Biochemist: The target is an Enterococcus PTS EIIA type-4 domain-containing protein: MIGIIIATHDHLAESLLKTAEAILGDQSCVETLNIEPGATGIQAKVEQVAEQVLKENDELIWLVDMFGGTPFRYASYCMMDDPRQALVTGVNLPMLLQALVNREITAKKLAQLLELEGKQTIRRI

The starting nanobody, numbered sequentially, is: QLQLVESGGGLVQAGGSMRLSCAASRNIADDIGGWHRQAPGKQRELVAKILETYPKAADSVKGRFTISRDNTKNTVYLQMNSLKVEDTAVYYCAALDLEEYPIYWGQGTQVTVSS

Modelled complex:
Amino acid sequence: MIGIIIATHDHLAESLLKTAEAILGDQSCVETLNIEPGATGIQAKVEQVAEQVLKENDELIWLVDMFGGTPFRYASYCMMDDPRQALVTGVNLPMLLQALVNREITAKKLAQLLELEGKQTIRRI
Amino acid sequence: QLQLVESGGGLVQAGGSMRLSCAASRNIADDIGGWHRQAPGKQRELVAKILETYPKAADSVKGRFTISRDNTKNTVYLQMNSLKVEDTAVYYCAALDLEEYPIYWGQGTQVTVSS
């Protein structure tokens, strides 16, 4: 089963999860990380959350707000050369909902699905 | 493009110390630096990693190995203390480019720990 960490600048992660749970009901094995500028000890805290998720789940997927941002950098540090972890950038509500209902595949397959499906949910009219 | 060149490997007695160096062809201060090793017949494993000022060693070497870097020399180091025969492996330097997201690897340096 895949654990999920939503890591964003500020409180975006909490708001996304709250909205998703209003639609799907309460979700287990999902963590949120609010990464604020100037916080001390942040790398150690991020690693501790990742280690706890992997204690309870076989794999971990990171859903982060933007490529290259601080959440992305810290998630990348956690997952360096760890085949149990995958990462997708550009998290939004459809992507989170898709992740929550597809936790029975591998994290790498889920990341591929989320990238493909995420591009398809964004349309210009 | 990033080139990584390891140095400092060789033969050392058990209980001894050794320092590996990894020279990078460009500034890597914003990259994730790493050291991995592969013992004969084993899969390659992470030994230590560093982002900014936050180093971490794998549990198997915690307390004995320390990763550090000198950004003025574009160099990442692995200080290995209290070496054991089981630390015998080829040691590879790695850098993860957080802007382009490939992992770059060095060619490896042999470390042999004799009893």

Structural biologist: All structures and effects on binding here are computed rather than measured.

Biochemist: The first trial gives the binder tryptophan in place of Ile32 in CDR1 and glutamate in place of Leu51 in CDR2. What happens?

Structural biologist: The predicted loss is large, and no reliable pose emerges. Ile32 originally rests against the target's Ser76, Tyr77 and Met80, and Leu51 against its Arg73, Tyr74 and Tyr77. Extra bulk or a buried charge could spoil that fit, but this trial cannot separate them.

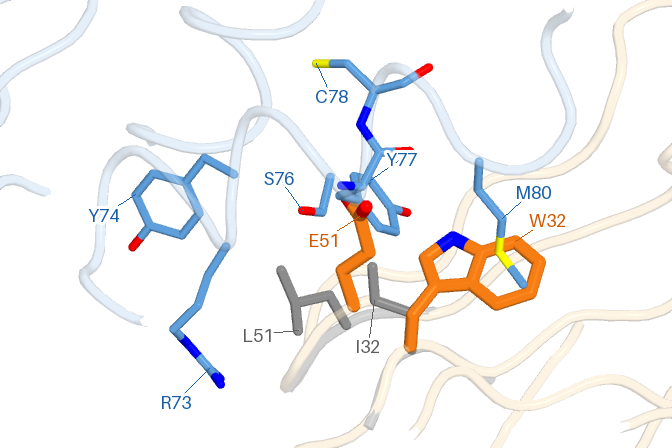
Tryptophan in place of Ile32 and glutamate in place of Leu51, overlaid on the earlier pose near Arg73, Tyr77 and Met80, with old side chains gray, new ones orange and target residues blue. Throughout, dashed lines are the polar contacts of just the one model drawn; the text counts only contacts that most of the models share.

Biochemist: What about alanine in place of Gly33 in CDR1, with aspartate in place of Glu52 in CDR2?

Structural biologist: That scores above the starting design, and both changes carry forward. Position 33 has no lasting target contact either way, while the shorter acid at 52 keeps the salt bridge to the target's Arg73. The contacts don't explain the gain.

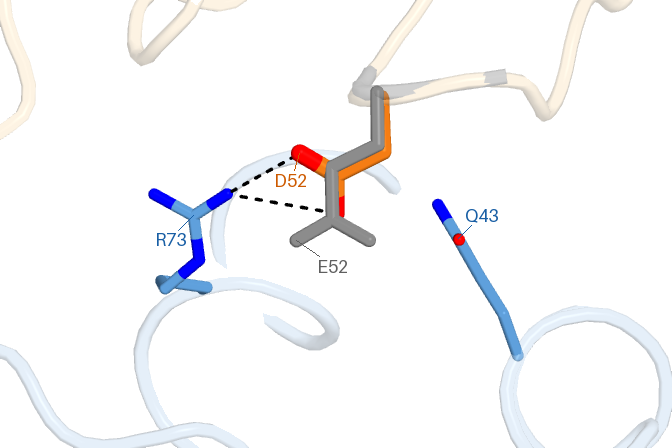
Aspartate in place of Glu52, with target Gln43 and Arg73.

Biochemist: And tyrosine in place of Ala57 in CDR2?

Structural biologist: Predicted affinity is lower than for the best design so far, so alanine stays. Neither residue steadily touches the target, but binder Lys49 loses its salt bridge to target Glu47, suggesting an indirect effect of the larger ring.

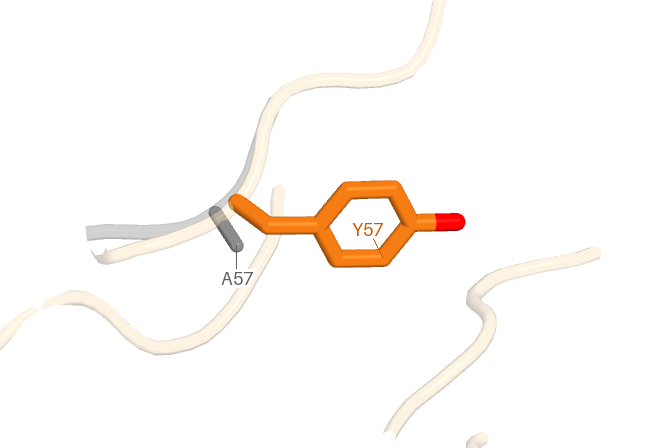
Tyrosine in place of Ala57, with no target residue close enough to draw.

Biochemist: How does aspartate in place of Ile50 in CDR2 fare?

Structural biologist: It scores about level and is not kept. Either side chain only grazes the target's Tyr77, which may be why a charge is tolerated. Binder Lys49 loses a backbone hydrogen bond to that tyrosine at no evident cost.

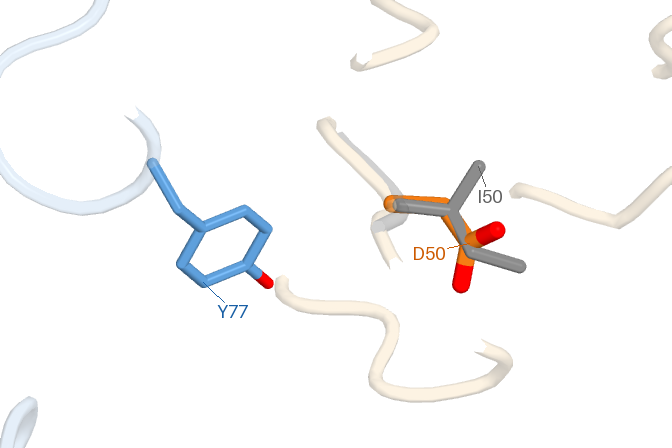
Aspartate in place of Ile50, beside target Tyr77.

Biochemist: What comes of glycine in place of Asp30 in CDR1, plus phenylalanine in place of Leu51?

Structural biologist: The pair is predicted to destabilize the complex greatly and is dropped. Asp30 ordinarily makes a backbone hydrogen bond to the target's Arg73, which Leu51 also touches, but this variant has no dependable pose. Glycine might loosen the loop, or the ring might crowd the target helix.

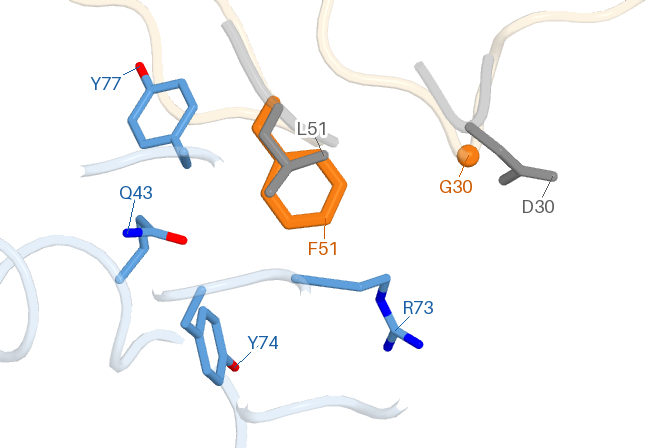
Phenylalanine in place of Leu51 and glycine in place of Asp30, with target Arg73, Tyr74 and Tyr77.

Biochemist: In CDR3, what does isoleucine in place of Pro102 do?

Structural biologist: The predicted effect is positive, making this the best design so far. Neither residue holds a target contact, so replacing the rigid proline may let the binder settle differently. Binder Leu98 now reaches target Phe72. Binder Leu46 gains packing and a backbone hydrogen bond with target Asp81, while binder His36 loses its hydrogen bond there.

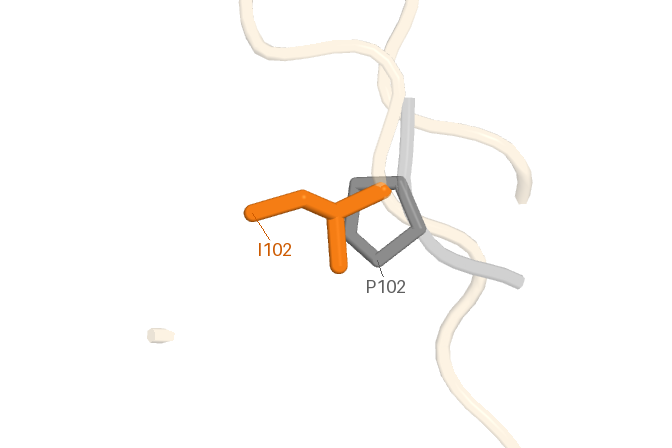
Isoleucine in place of Pro102, with no target residue within drawing range.

Biochemist: Suppose we have arginine in place of Lys49 in CDR2 and lysine in place of Tyr101 in CDR3?

Structural biologist: That scores far below the best design so far, and neither is kept. Arginine preserves the packing against target Tyr77 and Met80 and adds a salt bridge to Asp81, but loses a hydrogen bond to Tyr77's backbone. Lysine at 101 gives up the tyrosine's contacts with target Phe67, Phe72 and Ser76, and binder Leu46 lets go of Asp81. The new salt bridge apparently cannot offset these losses, though either change could be responsible.

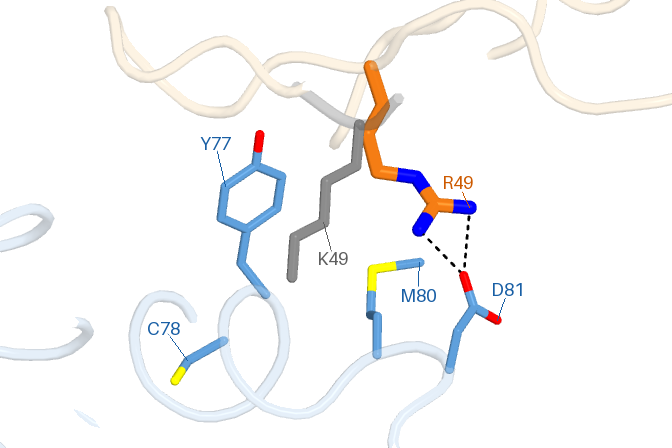
Arginine in place of Lys49, with target Tyr77, Met80 and Asp81.

Biochemist: What about valine in place of Leu51, alone?

Structural biologist: Predicted affinity is much lower, so leucine stays. The binder can no longer be placed with confidence. Valine is also hydrophobic, but may be too short to fill leucine's space against the target's Arg73, Tyr74 and Tyr77.

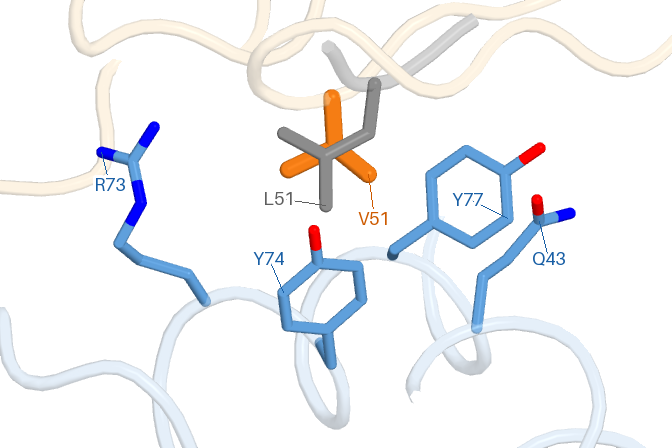
Valine in place of Leu51, near target Arg73, Tyr74 and Tyr77.

Biochemist: And glutamate in place of Asp52, restoring the original residue?

Structural biologist: The predicted effect is neutral, and aspartate remains. Both acids pair with the target's Arg73, so their length seems unimportant. This hints that Ala33 contributed to the earlier gain, although the design has since changed at 102.

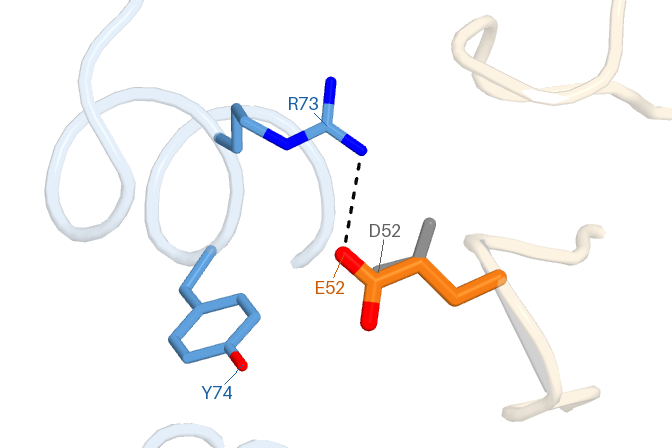
Glutamate in place of Asp52, with target Arg73 and Tyr74.

Biochemist: How does isoleucine in place of Leu51 compare?

Structural biologist: It brings a large predicted loss and is discarded. Leucine's fit against the target's Arg73, Tyr74 and Tyr77 gives way to an uncertain pose. Isoleucine is the same size but, like valine, branches nearer the backbone, so shape probably matters as well as hydrophobicity.

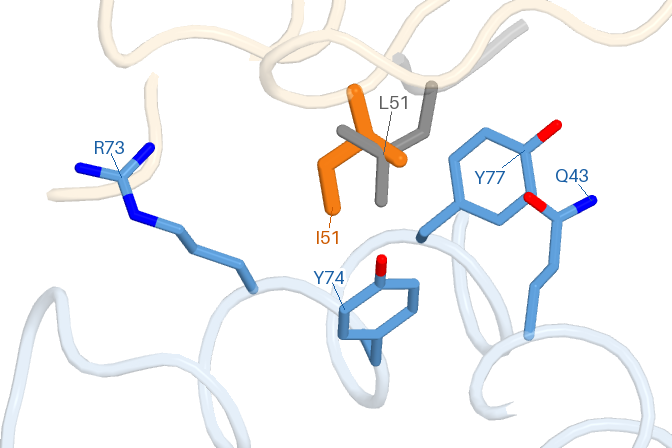
Isoleucine in place of Leu51, alongside target Arg73, Tyr74 and Tyr77.

Biochemist: And aspartate in place of Leu51?

Structural biologist: The predicted effect is strongly negative, and leucine is retained. The binder adopts a different pose, in which aspartate has no stable target contact. An acid might seem a partner for the target's Arg73, but it probably cannot replace nonpolar packing against that residue and the two tyrosines.

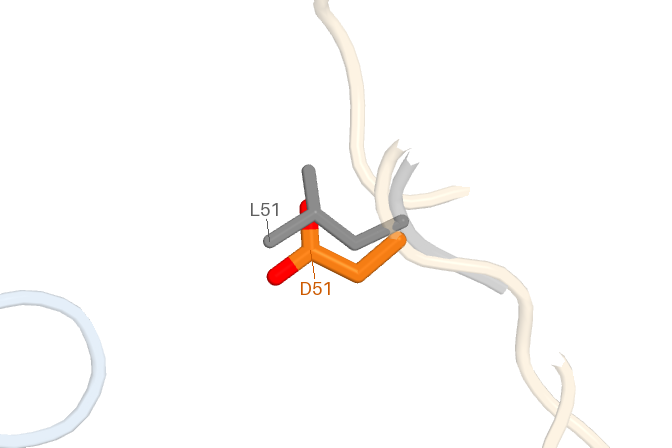
Aspartate in place of Leu51, with the old binder overlaid on the new pose and no target residue near enough to show.

Biochemist: What happens with arginine in place of Ile103 in CDR3?

Structural biologist: It is predicted to stabilize the complex and joins the best design so far. Isoleucine only brushes the target's Met80, whereas arginine lies against it and forms a salt bridge with Asp81. A long hydrocarbon stem with a positive tip plausibly suits these neighbors. Binder His36 regains its hydrogen bond to Asp81, while binder Leu46 and Tyr101 lose theirs to Asp81 and target Ser76, respectively.

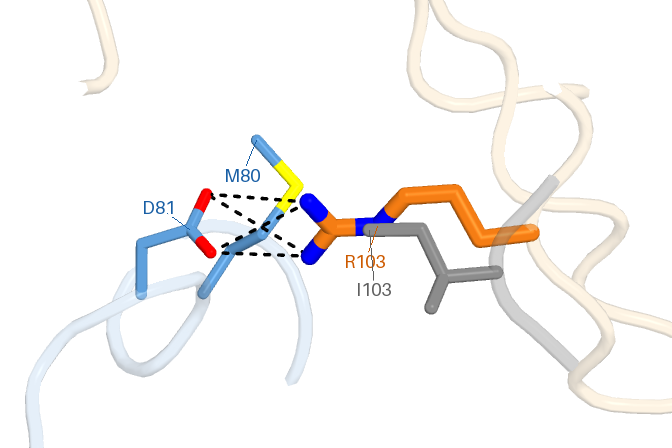
Arginine in place of Ile103, with target Met80 and Asp81.

Biochemist: In CDR2, what about leucine in place of Lys49 with arginine in place of Tyr54?

Structural biologist: Together they score far below the best design so far and are set aside. Leucine still touches target Tyr77 and Met80, but its side chain cannot hydrogen-bond to Tyr77's backbone. Arginine gains a salt bridge to target Glu47 while giving up the tyrosine's packing against Tyr77. Binder Lys56 loses its salt bridges to target Glu47 and Glu51, perhaps through competition with arginine, and binder Asp30 loses its bond to Arg73. Neither change can be blamed alone.

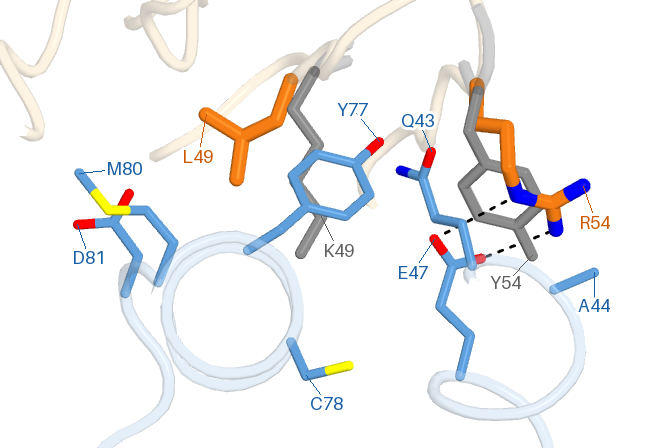
Arginine in place of Tyr54 and leucine in place of Lys49, with target Glu47, Tyr77 and Met80.

Biochemist: And glycine in place of both Lys49 and Asp52?

Structural biologist: Predicted affinity is far lower, so both residues stay as they were. Position 49 keeps a backbone hydrogen bond but no longer lies against target Tyr77 and Met80, and position 52 loses its salt bridge to Arg73. Binder Leu51 also slips off target Arg73 and Tyr74, so one or both side chains may help position it.

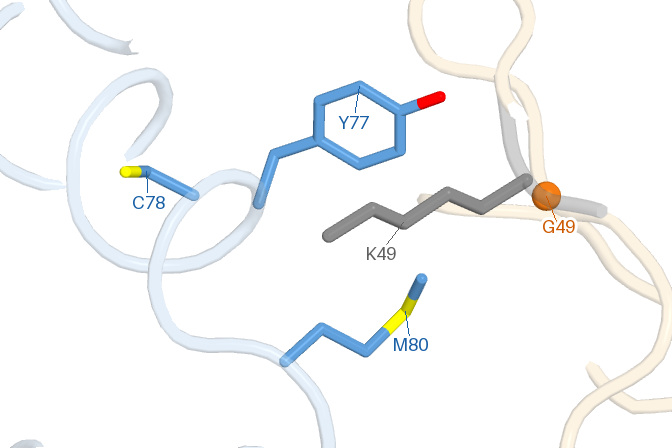
Glycine in place of Lys49, near target Tyr77, Cys78 and Met80.

Biochemist: What does serine in place of Tyr101 do?

Structural biologist: It gives a predicted loss, and tyrosine stays. Serine retains a hydroxyl but loses the contact with target Phe72, as does binder Leu98. The aromatic ring is probably what this patch favors.

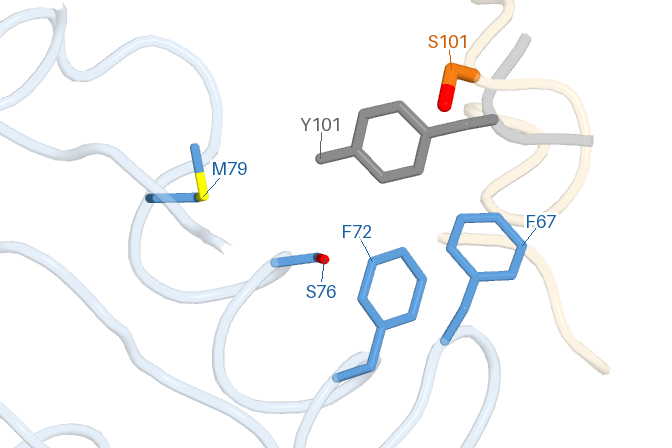
Serine in place of Tyr101, with target Phe67, Phe72 and Ser76.

Biochemist: How about aspartate in place of Glu99 in CDR3?

Structural biologist: Predicted affinity is essentially unchanged, and glutamate stays. Both acids merely skim the target's Phe67, so there seems little to gain or lose by shortening the side chain.

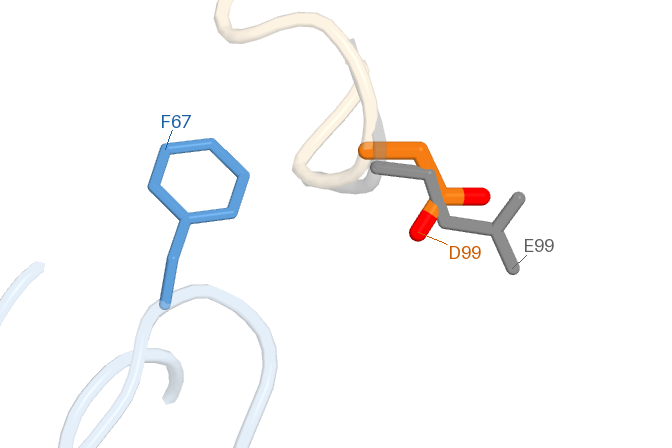
Aspartate in place of Glu99, beside target Phe67.

Biochemist: Which design is best overall?

Structural biologist: The one carrying Ala33, Asp52, Ile102 and Arg103. It scores far above the start, with a confidently predicted interface: QLQLVESGGGLVQAGGSMRLSCAASRNIADDIAGWHRQAPGKQRELVAKILDTYPKAADSVKGRFTISRDNTKNTVYLQMNSLKVEDTAVYYCAALDLEEYIRYWGQGTQVTVSS

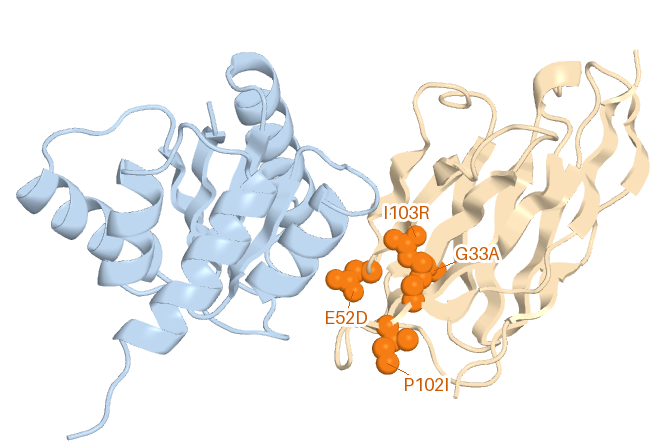
The final complex, with the target pale blue, the binder pale orange and side chains that differ from the start as orange spheres.

Biochemist: So what does this target want from a binder?

Structural biologist: The predictions favor close packing along the target helix from Phe72 to Tyr77, flanked by complementary charges. Binder position 51 appears to need leucine, since even valine and isoleucine fare much worse. Tyr101 supplies a ring against target Phe72, either acid at 52 pairs with target Arg73, and Arg103 engages target Met80 and Asp81.

The binder's hydrophobic Ile32, long Lys49 and aromatic Tyr54 surround target Tyr77, while Asp30 bonds to Arg73, though these four are only changed in pairs. Binder Lys56, never varied, offers a positive charge to target Glu47 and Glu51.

The predictions argue against reshaping or charging position 51, removing the ring at 101, putting a bulky ring at 57, or trading established packing and hydrogen bonds for a new salt bridge. They also favor exploring loop positions without direct contacts, such as 102, where a change may improve how other residues meet the target.